We start with an 86-residue minibinder and its target, the ribonuclease P protein component from Desulfobacterales. Every structure and binding outcome here is computed, not measured.

The target: MRRTFTKTDRLRKSQEFKALSKKGKRHFSKLFIIICQKNNASRSRLGITVSKKVGKAVTRNRIKRIIRNFFRLNRHFLKESLDINVIARKASGEAEATAMCNQLEEWIKKVSDTRQE

The starting design: QEGYDPIQGQFETKEAFIAAIKKSYKFLKENPDANPAFAYSYAEEEDGEPGRNYYVFLDRDENGNVKVDLDLYTGDEAEDFEIDLQ

Co-folded model of the target and the binder:
């Protein structure tokens, strides 16, 4: 049975992606650009951008699945509701799942680790 | 991201964005022993609405050659973007 929770968990409109890219806080890694901003909703929302330059459709869908699974398993570490867009850089097309997950973990640690002081 | 900490810039005009790219490219070409990474962005506006989003990454590959990774997005769609670095 397919669940529809992904609709409420997703950025869906082009305007939302563009607005976030303008005002959001950027985190750069070798495989991803991760842009986030606090929202006024009751839950965090995830957008995933994987362009054709990254690879074939199979590769792009694999990357999206890895990012979605990471978010589903780790969103409880987010202390506030965020709009999030994960942009796969070209290098992610050849990356192992472990490397992708490690970089996503580094991001979630930073955004979850409120500055002590 | 094992020590990846690029020098960042977010620009308000396309001209400033391109100028920063050219300056960083020239720096890397002129200083072969230096290995900084650069990550620049520019978010276009059209009539008060969000437009295209430009990202560039500059660093070196393992052979010391300057590597430039240019990305342009309209929402979640990628577009071609070229810049004359010569």

The binder lays its strands across the target's sheet. Its Tyr4, Gln8, Ala39 and Phe57 gather around the target's Phe28, while its Tyr55 covers a hydrophobic patch formed by the target's Ile33, Ile35 and Ile87. Salt bridges join binder Glu45 to target Lys22, and binder Asp69 to target Arg89. Each variant makes its replacements in the binder, building on the best design so far, and is compared with that design.

## Variant 1: Gln1Trp

With Gln1Trp, predicted affinity is lower. Glutamine, at the binder's tip, rests against Glu106 on a target helix. With tryptophan the complex cannot be modelled reliably, so we can only suspect that the bulky ring suits this polar spot poorly.

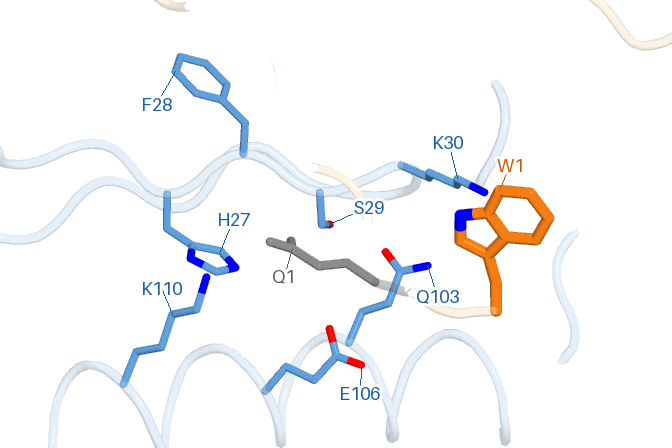
Gln1Trp laid onto the earlier pose, with the old side chain gray, the new one orange, and target residues including Glu106 and Lys110 blue. Here and below, any dashes link polar atoms that lie close in one sampled model; the text follows the consensus of the predictions, so the two can differ.

## Variant 2: Asp69Gly

Asp69Gly comes out behind in the prediction. The aspartate, on strand 4, pairs with the target's Arg89. Glycine has no charge to offer and may also loosen the strand, and the binder's placement becomes uncertain.

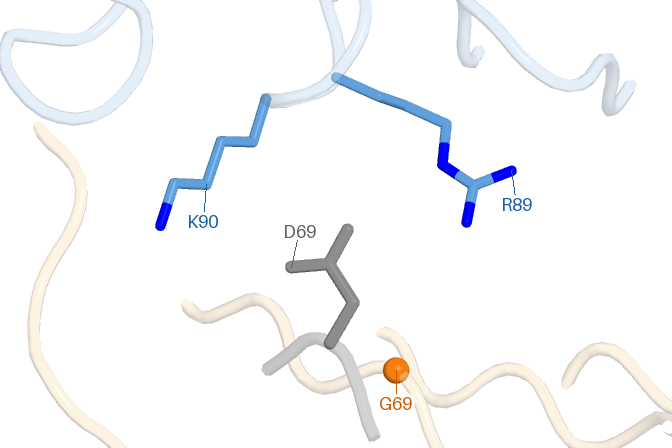
Asp69Gly beside the target's Arg89 and Lys90.

## Variant 3: Gln1His

Gln1His leaves predicted affinity about the same. Histidine gives up the contact with the target's Glu106 and finds no lasting partner, which suggests that this contact matters little. Glutamine stays.

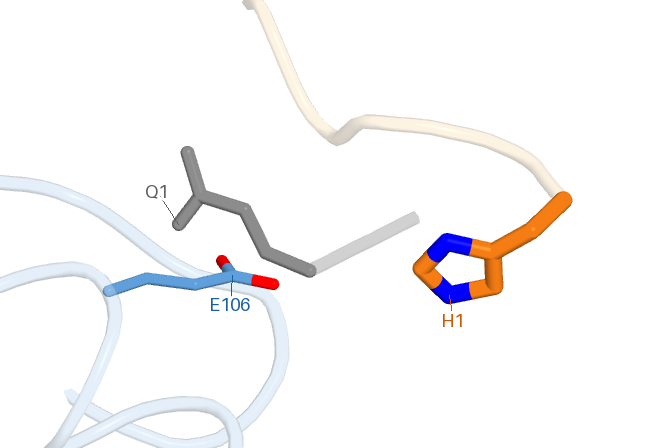
Gln1His near the target's Glu106, with the old binder laid onto the new pose.

## Variant 4: Ala39Leu

For Ala39Leu, predicted affinity is far lower. Alanine's methyl group, on strand 2, lies against the target's Phe28. No dependable arrangement emerges with leucine, probably because the larger side chain has no room beside that ring.

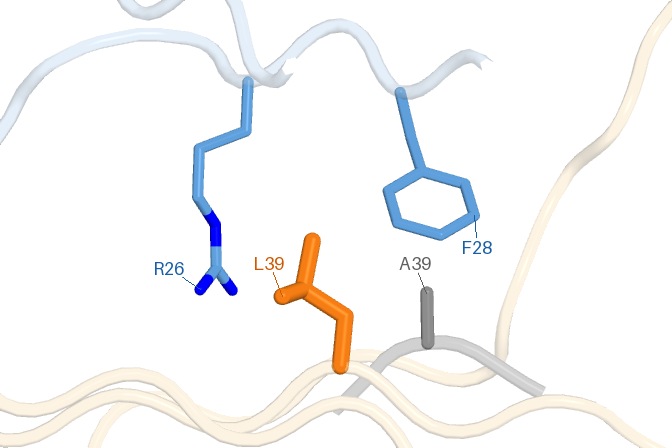
Ala39Leu with the target's Arg26 and Phe28.

## Variant 5: Gln1Glu + Gly75Phe

Gln1Glu + Gly75Phe falls behind in the prediction. The first replacement puts a negative charge where glutamine met the target's Glu106. The second adds a ring to a loop that only grazed the target's Ser14, Phe17 and Lys18. The resulting complex is uncertain, and we cannot separate the two effects.

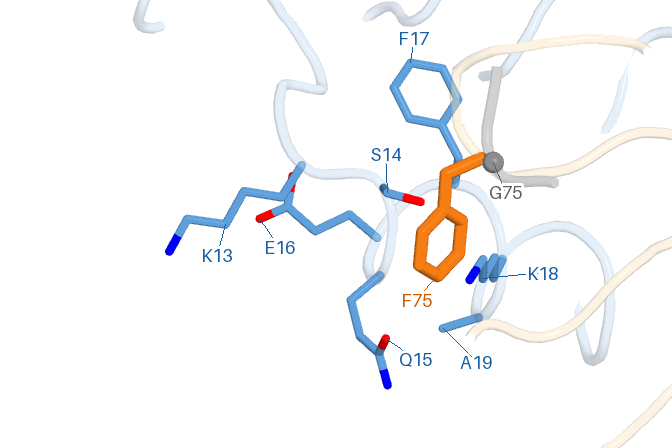
Gly75Phe laid onto the earlier pose, near the target's Ser14, Phe17 and Lys18.

## Variant 6: Phe57Leu

Phe57Leu lowers predicted affinity. From strand 3, phenylalanine reaches the target's Phe28, Ile33 and Arg89. Leucine is still hydrophobic but lacks the flat aromatic face, which may be why the binder no longer settles into a clear position.

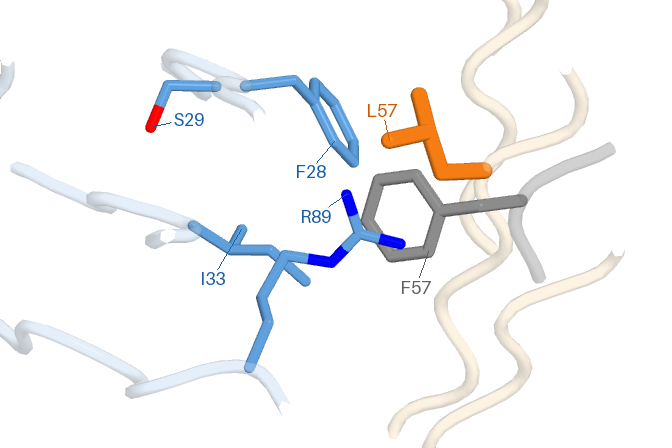
Phe57Leu among the target's Phe28, Ile33 and Arg89.

## Variant 7: Asn53Trp

The prediction puts Asn53Trp behind. Asparagine, on strand 3, sits against Ser21 in a target helix. Tryptophan may crowd that helix, though there is no trustworthy structure to confirm it.

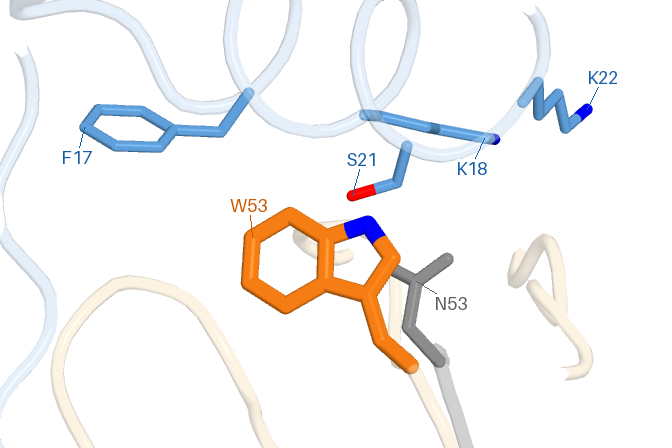
Asn53Trp near the target's Lys18, Ser21 and Lys22.

## Variant 8: Tyr4Asp + Ala39Leu

Tyr4Asp + Ala39Leu comes out far behind in the prediction. The loop tyrosine lies along the target's Phe28, Ser29 and Lys30 and hydrogen-bonds to its Arg89. Both replacements therefore change neighbours of target Phe28, and the docking becomes unclear. Ala39Leu was a large setback alone, so the aspartate's share is unknown.

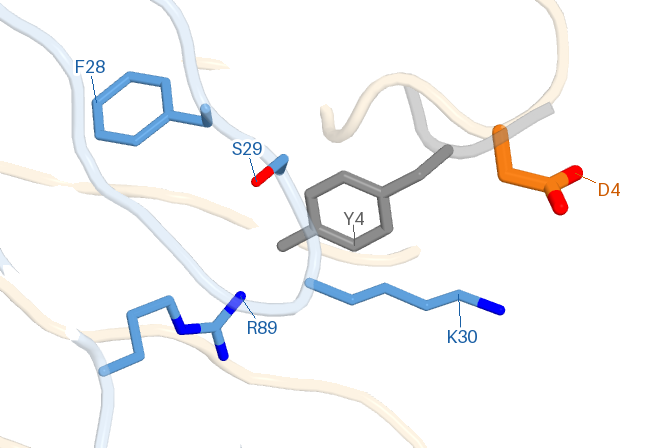
Tyr4Asp laid onto the earlier pose, with the target's Phe28, Ser29, Lys30 and Arg89.

## Variant 9: Asp76Phe

With Asp76Phe, predicted affinity hardly moves. Both side chains touch the target's Phe17 from a binder loop. Pairing aromatic rings here brings no evident benefit, and aspartate stays.

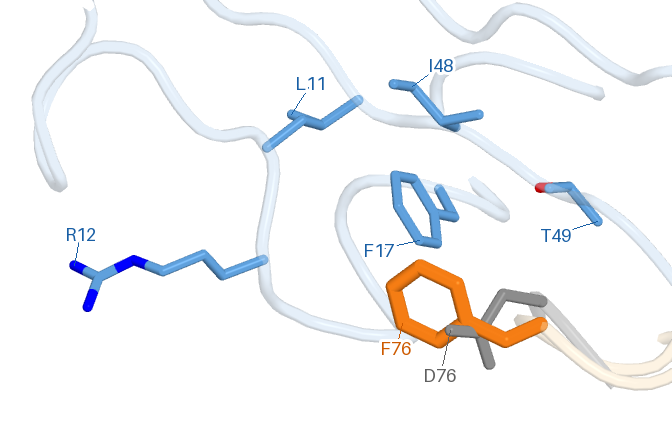
Asp76Phe with target residues including Phe17 and Thr49.

## Variant 10: Phe57Trp

Predicted affinity is lower for Phe57Trp. Phenylalanine fits among the target's Phe28, Ile33 and Arg89, whereas tryptophan leaves the binder's position in doubt. Since leucine also lost ground, the site seems to select for shape as well as hydrophobicity.

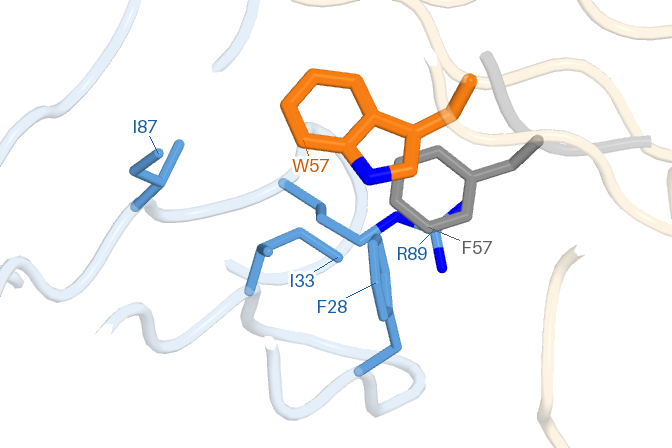
Phe57Trp with the target's Phe28, Ile33, Ile87 and Arg89.

## Variant 11: Gln1Glu + Gly51Pro

Gln1Glu + Gly51Pro comes out about level in the prediction. Glutamate makes no lasting contact. In the loop before strand 3, proline rests on the target's Phe17 and Lys18, where glycine only brushed Lys18.

Elsewhere, binder Tyr4 and Ser41 lose their hydrogen bonds to target Arg89 and Arg26, and binder Glu45 loses its salt bridge to target Lys22. Gains and losses may cancel, and we continue from the starting design.

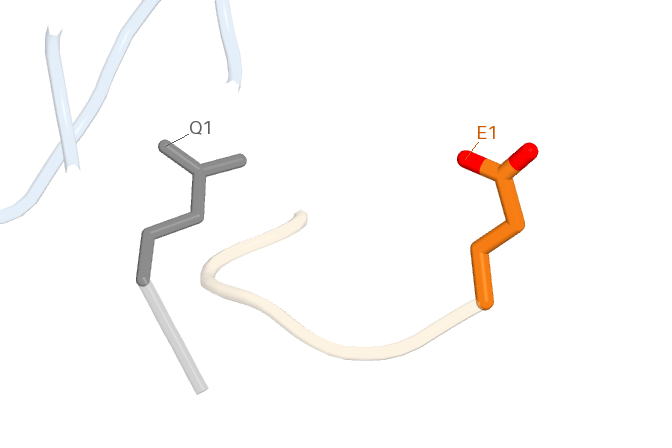
Gln1Glu, with the old binder laid onto the new pose and no target residue close enough to draw.

## Variant 12: Tyr4Val

Tyr4Val gives lower predicted affinity. Valine is probably too short to span the target's Phe28, Ser29 and Lys30 as tyrosine does, and it has no hydroxyl for the target's Arg89. Its own contacts cannot be read with confidence.

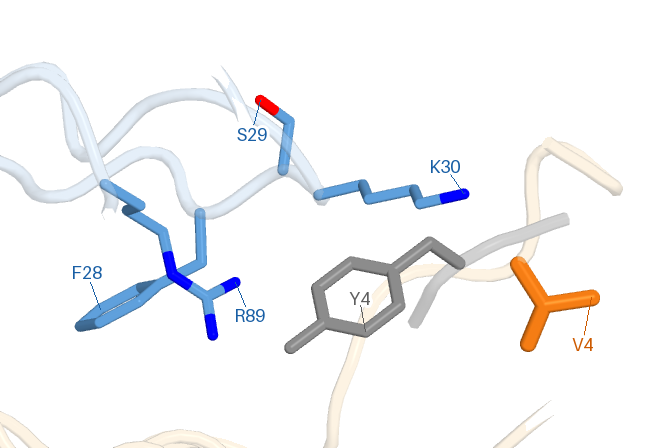
Tyr4Val beside the target's Phe28, Ser29, Lys30 and Arg89.

## Variant 13: Asp69Val

Asp69Val lands far behind in the prediction. Like glycine, valine cannot form the salt bridge with the target's Arg89, and the complex is again poorly defined. A greasy, branched group beside that charge may explain the larger penalty.

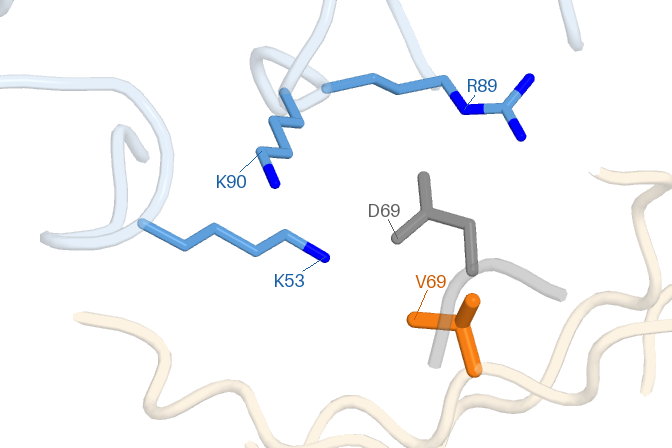
Asp69Val with the target's Lys53, Arg89 and Lys90.

## Variant 14: Ala43Val + Gly51Pro

With Ala43Val + Gly51Pro, predicted affinity is higher, and both replacements are carried forward. On strand 2, alanine lay against the target's Lys22, while valine only skims its Ser21 and Arg26. Proline makes fuller contact with the target's Lys18 than glycine did.

The whole binder shifts. Its Asn53 and Tyr55 now hydrogen-bond to target Arg26, and Tyr55 also meets target Phe28. In exchange, binder Tyr4, Gln10 and Ser41 lose their hydrogen bonds to the target. The new seating may explain the gain, but neither replacement is tested alone.

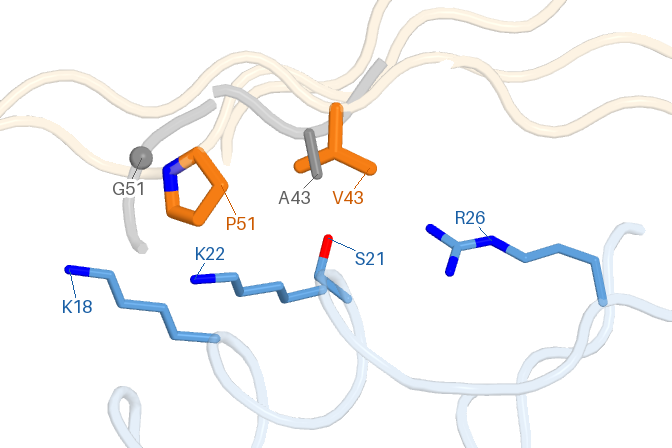
Ala43Val + Gly51Pro with the target's Lys18, Ser21, Lys22 and Arg26.

## Variant 15: Asp5Phe + Phe57Ile

Asp5Phe + Phe57Ile comes out behind the best design so far in the prediction. The loop aspartate lightly touched the target's Lys110, and phenylalanine finds no stable partner. Isoleucine still meets the target's Phe28, Ile33 and Arg89.

The binder moves, gaining contacts through Pro6, Val43 and Tyr55. However, its Asn53 loses the hydrogen bond to target Arg26, and its Tyr73 and Ala78 leave target Lys53. Either replacement could be responsible.

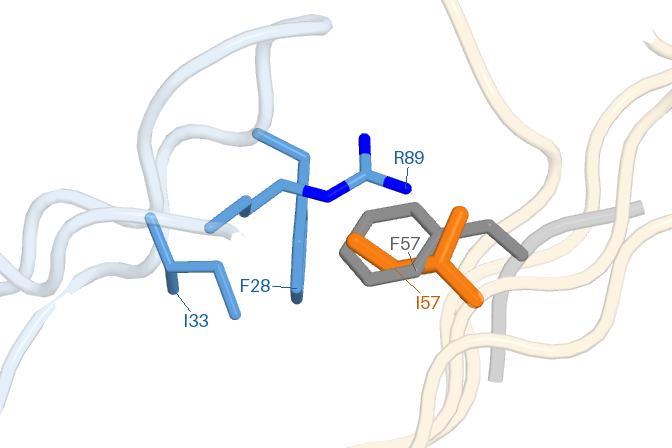
Phe57Ile among the target's Phe28, Ile33 and Arg89.

## Variant 16: Ile21Ala

Ile21Ala comes out ahead in the prediction and is kept. This position is in the binder's first helix, where neither residue makes steady contact with the target. Binder Pro51 gains a contact with target Ser21, so the effect may be indirect, but the contacts do not show how it arises.

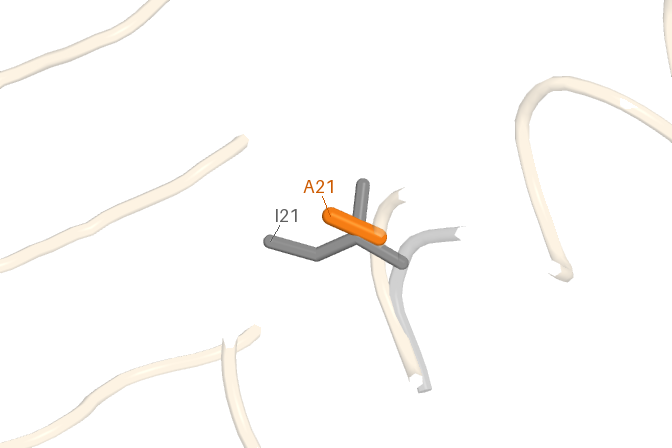
Ile21Ala, with no target residue near enough to draw.

## Variant 17: Asp71Glu

For Asp71Glu, predicted affinity is far higher, and we carry it forward. On strand 4, aspartate formed a salt bridge with the target's Lys53. Glutamate, one methylene longer, lies against the target's Arg89 and takes over the salt bridge to it from binder Asp69.

Binder Asp5 also gains a salt bridge to target Lys110, while binder Tyr73 and Glu77 pick up target Ile33 and Lys52, respectively. The charge is unchanged, so the extra reach plausibly lets the whole interface sit better.

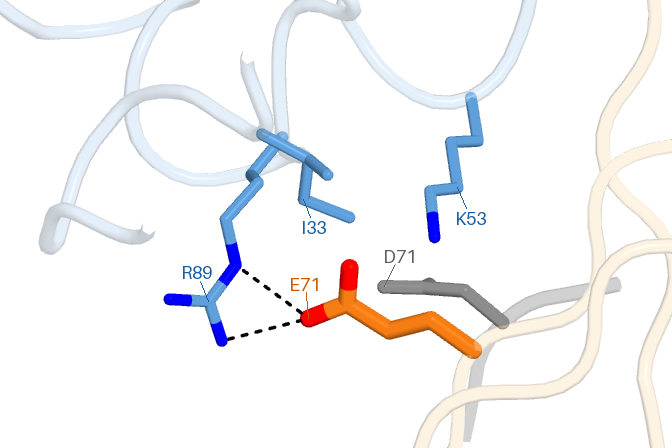
Asp71Glu with the target's Ile33, Lys53 and Arg89.

## Variant 18: Phe57Tyr

Phe57Tyr sends predicted affinity far lower. Only a hydroxyl is added to the ring that meets the target's Phe28, Ile33 and Arg89, yet no convincing complex results. That polar group may clash, or be buried without a partner.

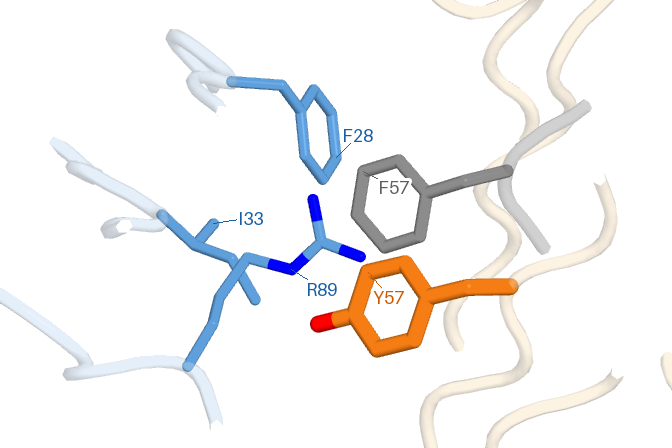
Phe57Tyr beside the target's Phe28, Ile33 and Arg89.

## Variant 19: Asn53Thr

Asn53Thr roughly ties in the prediction. Asparagine hydrogen-bonds to the target's Arg26, which threonine scarcely reaches. Binder Gln10 bonds to that arginine instead, perhaps compensating, while binder Glu77 leaves target Lys52. Asparagine stays.

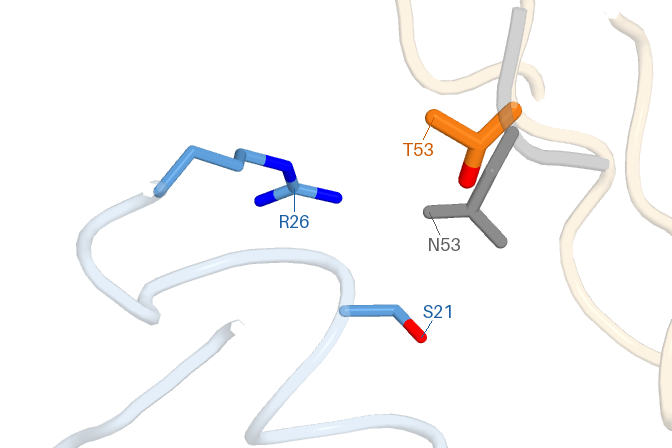
Asn53Thr with the target's Ser21 and Arg26.

## What this target wants

The best design overall carries Ile21Ala + Ala43Val + Gly51Pro + Asp71Glu, and its predicted affinity is far higher than the starting design's.

Its sequence: QEGYDPIQGQFETKEAFIAAAKKSYKFLKENPDANPAFAYSYVEEEDGEPPRNYYVFLDRDENGNVKVDLELYTGDEAEDFEIDLQ

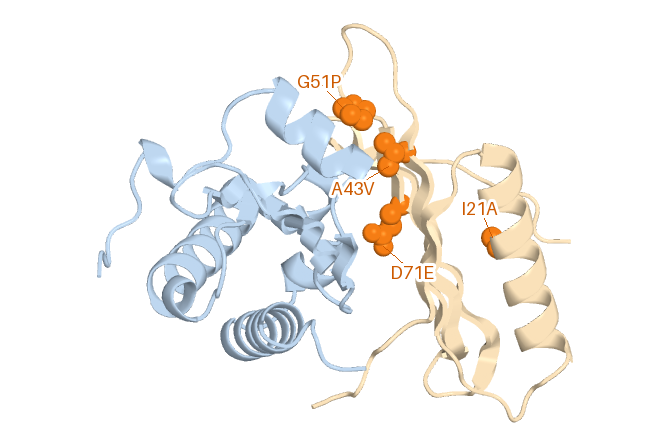
The whole final complex, with the target pale blue, the binder pale orange, and side chains that differ from the start as orange spheres.

In this confidently modelled interface, binder Tyr4, Tyr55, Phe57 and Tyr73 cover the target's hydrophobic surface at Phe28, Ile33 and Ile87. The predictions favor tyrosine at binder position 4, a small alanine at 39, and phenylalanine at 57 over leucine, tryptophan and especially tyrosine.

Around that core, they favor polar partners for the target's basic residues, most clearly glutamate at 71 for Arg89. Binder Asp5, Glu45 and Asp59 pair with target Lys110, Lys22 and Lys30, and binder Asn53 and Tyr55 hydrogen-bond to target Arg26. They also favor the binder's Val43 and Pro51 together, and Ala21 away from the interface.

The predictions argue against tryptophan at binder positions 1 and 53, extra bulk at 39, and removing the acid at 69 while it holds the salt bridge to the target's Arg89.